Mutating a minibinder against a Planctomycetota cyclase

The target, a cyclase from Planctomycetota (possibly one domain of it): MAVFETETVLHCSPEAAFEFLARPENWNRVTDPSVGVELVDAPERLSEGARLRLHVSGFGPSQELVHEILAFEPPYRFVECQVNGPFSSWVHEHRFEANGDGTVRLIDRVEFEPPRGLLGLLLTEDRIRRTLESSFSYRERELRRFLEPGTESPAGA

The starting 92-residue binder: DEEEDEDVRKFIEAIFYAAENDIDDEDEIYEVLRERLPEAGDSIEYLAKFVAQLIRLGGADAYEKIEELAEGGGDPKEIMEELRDFLEEKRR

This is the structural model for those sequences.
């Protein structure tokens, strides 16, 4: 069991950040094209038990995934897991914590196990971690663009 | 370790077979892998997608790369990493 965790501070309400990410169409907007996440089928808005069909290519072999929302607690938290995909396990928790100053902390926690055997030699833990690091760095920049309009400089955030 | 070496060798040989016979269809490659690497189980689906992309995007270069890797006596992890890196370069 490996864990990757990161934090993004956004100058918006928890409700705004939560509702943005609760719409799967917005995931494509904040994902680095080089990672290659493409939403194939999903509801307009997430809910507990919702299923998403995705194509992902940034983790080695091109993969078609089915994920399911295990918990959906607006505006605080939602959790998605792999139902069908290449990992032995994959669970991604999104938490939204207000700071009291008009900002929100978005905490992303991914618990995962790489595939075993031959496929695990292509899709290794180290490769997955590097892809996650790059992906969430890109996501942070794009989230600021969409949720903090009028902010063009990091110093002006 | 010896089992990992054998699995990588079988995988490389399966890719070589597919490339040599102009098999680039994912479903056909799935069947090749199921026959040659049944122990890969649920992973066969993803390995077949990998191989199909490798052959389609790599063309003649894929054949040469596979032959090079098959003739080498390198570490299985490094062989698989080189194969992955080759495909990622071709996806550009």

The site centred on the target's helical Leu118, Leu119, Leu121 and Leu122, with Arg127, the Ser57 to Gln63 stretch and Pro86 nearby. Binder helices 1, 3 and 5 covered the leucines with mostly hydrophobic side chains, while helix 5 also supplied salt-bridging and hydrogen-bonding groups.

All structures and mutation effects here were computed by structure prediction, and none was measured. Each candidate carried binder mutations and was compared with the template, the best design up to that point.

The first candidate put leucine in place of Lys49, methionine in place of Lys77 and glutamate in place of Arg84, and came out behind in the prediction. Glu84 turned a like-charge encounter with target Arg127 into a salt bridge, Leu49 gained target Val56 and Gln63, and Met77 stayed on target Leu121. However, binder Tyr46 lost its hydrogen bond to target Gly85 and binder Met80 left target Leu118, which may have outweighed the gains.

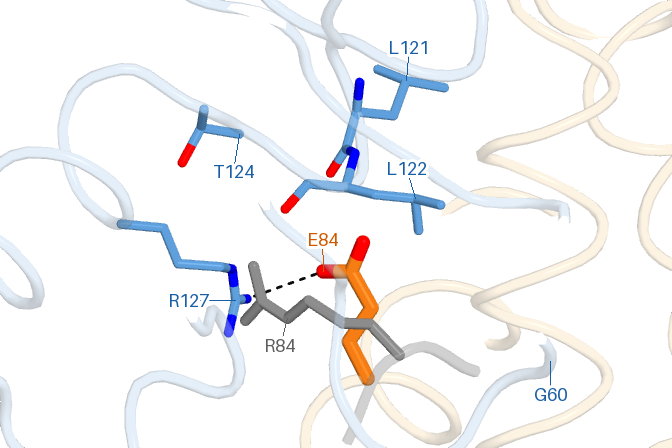
Glutamate in place of Arg84 near target Leu122 and Arg127, with the old side chain gray, the new one orange and target residues blue. Throughout, dashed lines are the polar contacts of just the one model drawn; the text counts only contacts that most of the models share.

Asparagine in place of Tyr46, tryptophan in place of Leu47 and phenylalanine in place of Met80 came out far behind, with no reliable binding arrangement predicted. Together the original residues had covered all four target leucines, so a small polar group and two bulky rings probably disrupted the central fit.

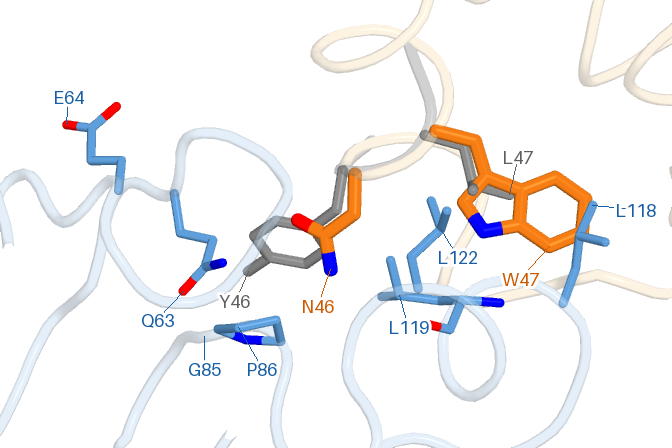
Asparagine in place of Tyr46 and tryptophan in place of Leu47, overlaid on the template's pose near target Pro86, Leu118 and Leu119.

With glutamine in place of Glu4 and lysine in place of Leu47, the candidate fell far behind and could not be placed with confidence. Glu4 had rested on target Leu121, and Leu47 on target Leu118 and Leu119. Burying a charge against leucines is costly, making the lysine the likelier culprit.

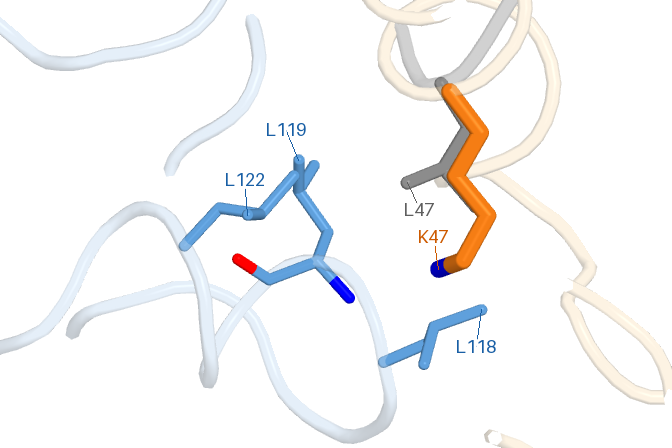
Lysine in place of Leu47, overlaid on the template's pose beside target Leu118, Leu119 and Leu122.

Arginine in place of Tyr46 and tryptophan in place of Leu47 also trailed by a wide margin, leaving the docking uncertain. Arginine brought charge where a ring had lain on target Pro86 and Leu119, and tryptophan may have been too large for the neighbouring space.

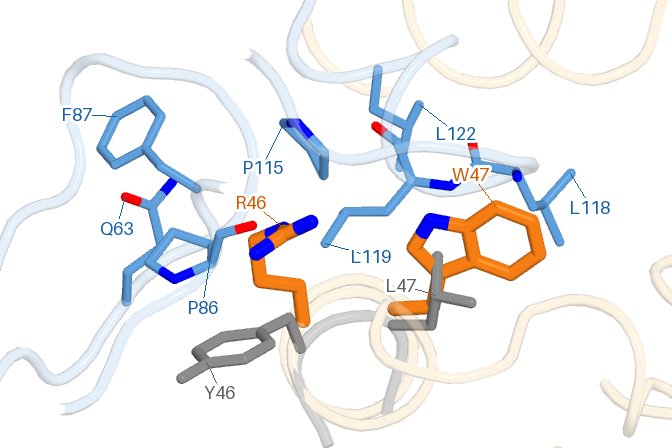
Arginine in place of Tyr46 and tryptophan in place of Leu47, overlaid on the template's pose near target Gln63, Pro86 and Leu119.

Next came alanine in place of Leu47 and methionine in place of Arg91, far behind in the prediction and without a dependable pose. Alanine offered much less surface to target Leu118 and Leu119, and methionine could not replace arginine's hydrogen bonds to the backbone of target Ser57 and Gly60. Either loss could have mattered.

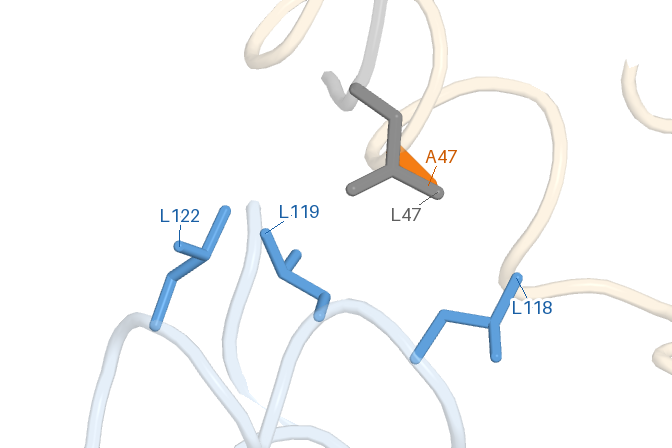
Alanine in place of Leu47 beside target Leu118, Leu119 and Leu122.

A candidate with aspartate in place of Glu4, alanine in place of Val8 and methionine in place of Gln53 landed far behind, its placement unresolved. Glu4 had touched target Leu121, Val8 had only grazed target Leu118 and Leu121, and Gln53 had no consistent partner. Such light contacts did not readily explain so large a drop.

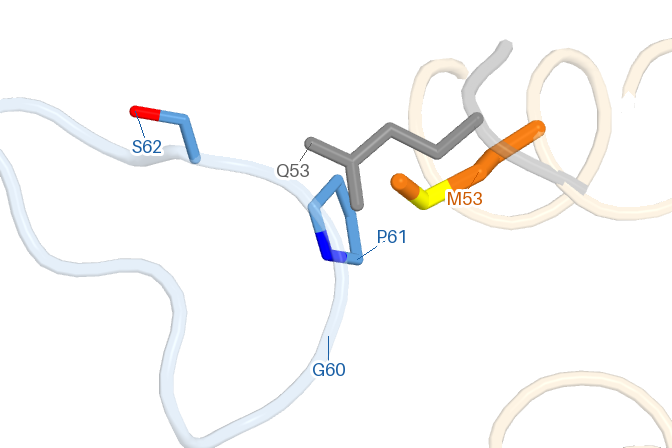
Methionine in place of Gln53 near target Gly60, Pro61 and Ser62.

Alanine in place of Val8 with asparagine in place of Asp75 likewise came out far behind, with no trustworthy complex. Asp75, in a binder loop, had made no lasting target contact. The recurrence of Ala8 suggested that valine mattered more than its faint contacts implied, perhaps by supporting helix 1, though it was never mutated alone.

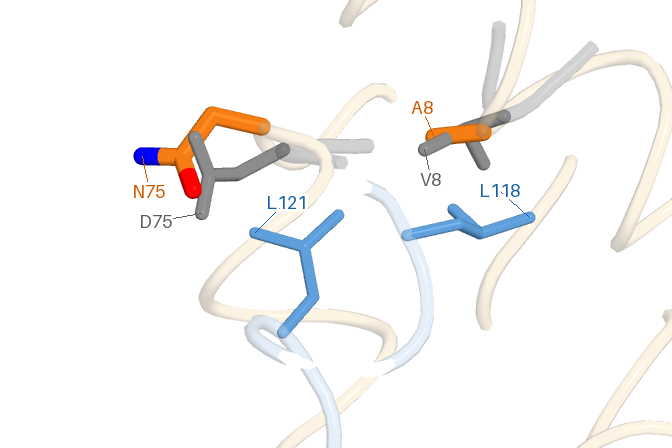
Alanine in place of Val8 and asparagine in place of Asp75, with target Leu118 and Leu121.

Leucine in place of Ala40 and methionine in place of Arg84 came out far ahead in the prediction. Leu40 reached target Leu118, which alanine had not steadily touched. Met84 gave up a backbone hydrogen bond to target Leu122 but packed against both it and target Arg127, without the like charge. Binder Asp85 gained a salt bridge to that arginine, and binder Tyr46 shifted from target Gly85 and Pro86 to Pro61 and the Phe59 backbone. Better leucine burial and less repulsion could both have helped, and this candidate became the template.

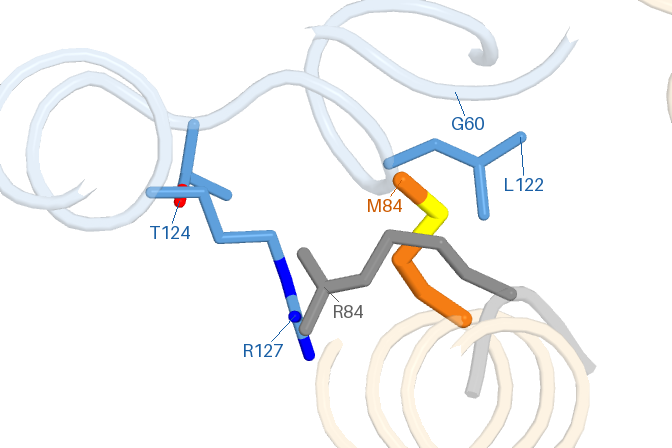
Methionine in place of Arg84 among target Gly60, Leu122, Thr124 and Arg127.

With leucine in place of Glu4 and alanine in place of Pro76, the prediction put the candidate ahead. Glutamate had met only target Leu121, whereas Leu4 also covered Gly117 and Leu118, a plausibly better match for this greasy surface. Position 76 only brushed target Leu121 before and after. Both mutations were carried forward.

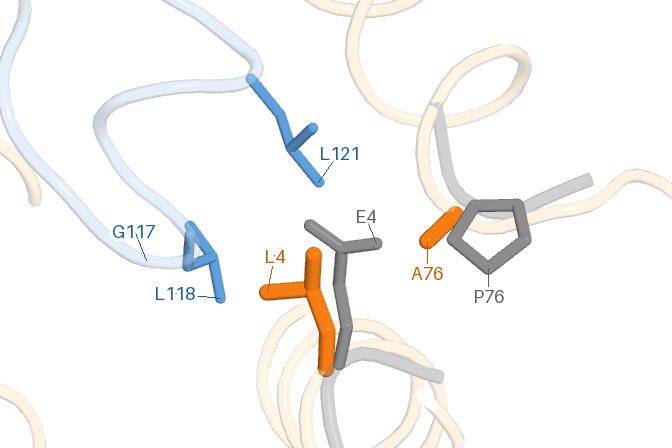
Leucine in place of Glu4 and alanine in place of Pro76, with target Gly117, Leu118 and Leu121.

Tyrosine in place of Phe11, alanine in place of Ser43 and glutamine in place of Leu47 left the next candidate far behind. The binder shifted: Tyr11 kept target Leu118 and added Gly117, but Ala43 left target Leu119, and Gln47 traded target Leu118 for Leu119 and a hydrogen bond to the Arg116 backbone. Binder Leu4 and Val8 also lost target Leu118, and a new salt bridge from binder Asp7 to target Arg116 apparently could not compensate.

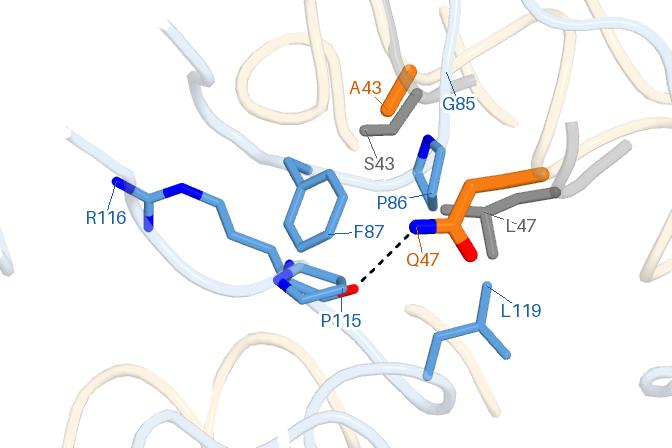
Glutamine in place of Leu47 and alanine in place of Ser43 near target Pro86, Arg116 and Leu119, with the old binder overlaid on the new pose.

Glutamine in place of Leu4, glutamine in place of Leu47 and threonine in place of Arg91 came out far behind, in a different pose. The glutamines hydrogen-bonded to the target backbone at Gly120 and Arg116 respectively, but neither retained target Leu118. Thr91 lost the bonds to target Ser57 and Gly60, presumably for lack of reach.

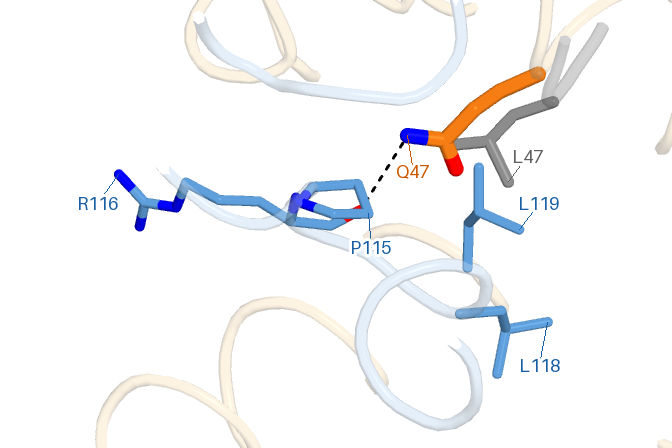
Glutamine in place of Leu47 near target Arg116, Leu118 and Leu119, with the old binder overlaid on the new pose.

The prediction placed glutamate in place of Lys49 with tyrosine in place of Met84 behind the template. Tyr84 kept target Arg127 but lost Leu122, and Glu49 merely skimmed target Pro61, where lysine had packed. As the binder shifted, its Tyr46 and Phe50 also left that proline, suggesting a poorer grip on the loop despite new contacts elsewhere.

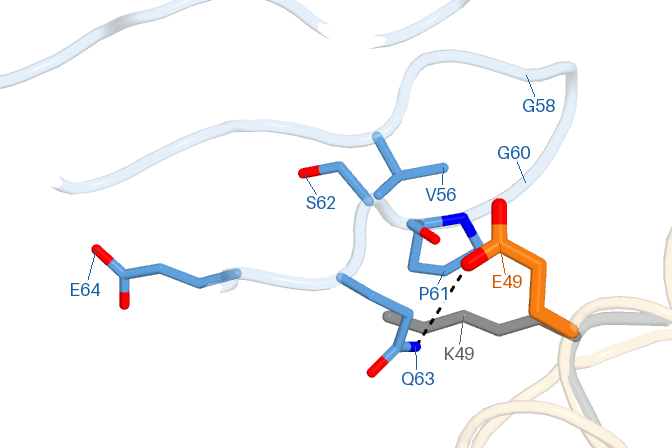
Glutamate in place of Lys49 near target Val56, Pro61 and Gln63.

Leucine in place of Phe16, alanine in place of Glu81 and lysine in place of Arg91 together came out ahead. Lys91 preserved the hydrogen bonds to the backbone of target Ser57 and Gly60. Glu81 had hardly engaged the target, whereas the Ala81 backbone hydrogen-bonded to target Arg127, a possible source of the gain. Position 16 stayed out of steady contact. All three mutations entered the template.

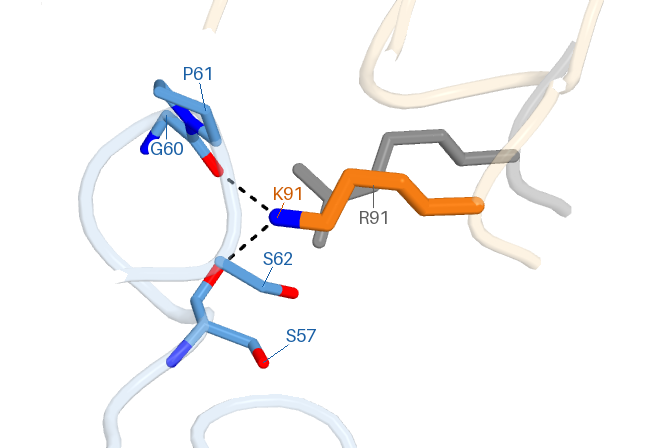
Lysine in place of Arg91 beside target Ser57, Gly60, Pro61 and Ser62.

Tyrosine in place of Leu47 and serine in place of Lys91 dropped the candidate far behind. Tyr47 kept target Leu118 and hydrogen-bonded to the Leu119 backbone, but binder Ser43, Tyr46 and Lys49 each lost a contact, as though the ring had crowded helix 3. Short Ser91 no longer reached target Ser57 and Gly60.

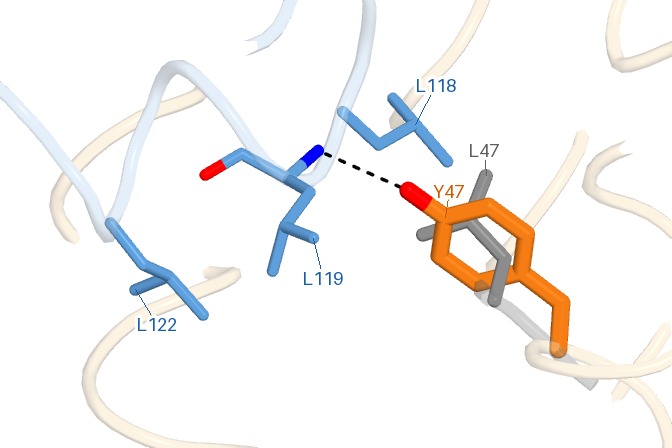
Tyrosine in place of Leu47 beside target Leu118, Leu119 and Leu122.

With phenylalanine in place of Tyr46 and glutamine in place of Met84, the result was far behind in the prediction. Phe46 held target Gln63, Pro86 and Leu119 but lost Pro61 and the Phe59 hydrogen bond. Gln84 retained target Arg127 while losing Gly60 and Leu122, as might be expected of a polar replacement. Binder Asp85 also lost its salt bridge, and binder Gln53 its bond to target Ser62.

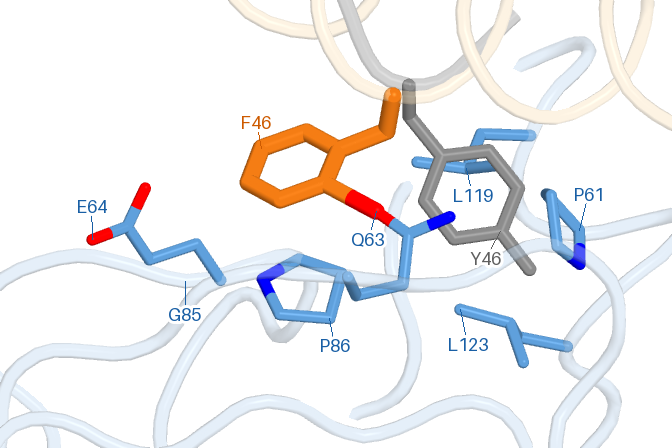
Phenylalanine in place of Tyr46 near target Pro61, Gln63, Pro86 and Leu119.

Methionine in place of Phe50, phenylalanine in place of Leu83 and arginine in place of Glu88 trailed far behind, with no credible pose. Phe50 had spanned target Pro61 and Leu122, and Leu83 had just grazed the latter. Arg88 put a positive charge where glutamate had paired with target Arg127, so repulsion may have compounded disturbed packing.

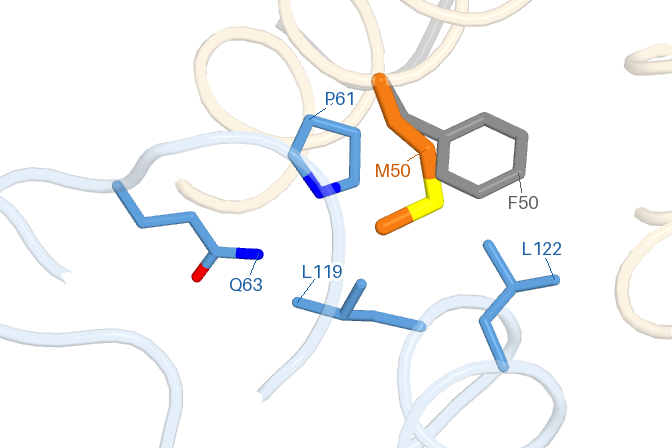
Methionine in place of Phe50 near target Pro61, Gln63, Leu119 and Leu122.

Leucine in place of Tyr46 and arginine in place of Ala76 came out about level, and the template stayed. Leu46 lost the hydrogen bond to target Phe59 but kept Pro61, Gln63, Pro86 and Leu119, while Arg76 packed against target Leu121. This suggested that the tyrosine hydroxyl was dispensable if packing survived, although the arginine could have offset a loss.

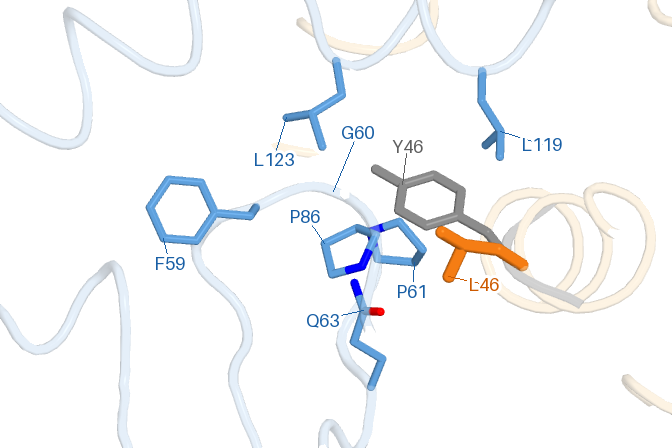
Leucine in place of Tyr46 among target Phe59, Pro61, Gln63, Pro86 and Leu119.

Methionine in place of Phe11 with glycine in place of Tyr46 came out far behind. Met11 still met target Leu118, but Gly46 kept only faint contact with target Gln63 and Leu119, probably leaving a cavity and loosening helix 3. Binder Leu4 also left target Leu118 and Leu121, and binder Asp85 lost its salt bridge.

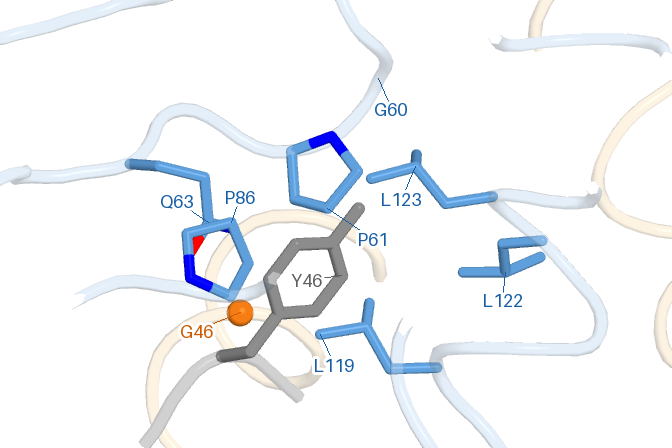
Glycine in place of Tyr46 near target Pro61, Gln63, Pro86 and Leu119.

The best design overall carried Leu4, Leu16, Leu40, Ala76, Ala81, Met84 and Lys91, and finished far ahead of the start with a confidently predicted interface: DEELDEDVRKFIEAILYAAENDIDDEDEIYEVLRERLPELGDSIEYLAKFVAQLIRLGGADAYEKIEELAEGGGDAKEIMAELMDFLEEKKR

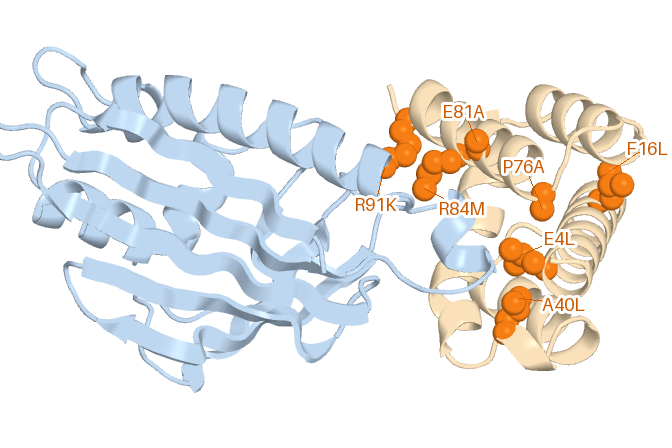
The final complex, with the target pale blue, the binder pale orange and side chains differing from the start as orange spheres.

For this target, the predictions favored a hydrophobic cover over the leucine patch. Binder Leu4, Val8, Phe11, Leu40, Leu47 and Met80 surrounded target Leu118, while binder Phe50, Met80 and Met84 covered target Leu122. Binder position 46 appeared to need a sizeable hydrophobic side chain, tyrosine or leucine, between target Pro61, Gln63, Pro86 and Leu119. Around the edge, the favored arrangement had uncharged methionine at binder position 84, acidic residues at 85 and 88 facing target Arg127, and a long hydrogen-bond donor at 91, lysine or arginine, reaching target Ser57 and Gly60.

The predictions disfavored every replacement tried for binder Leu47, whether smaller, larger, polar or charged. They also argued against alanine at binder position 8, glycine, asparagine or arginine at 46, positive charge at 88 and short side chains at 91. Since mutations always came in groups, these preferences remained inferences, but new hydrogen bonds and salt bridges repeatedly failed to make up for lost hydrophobic packing.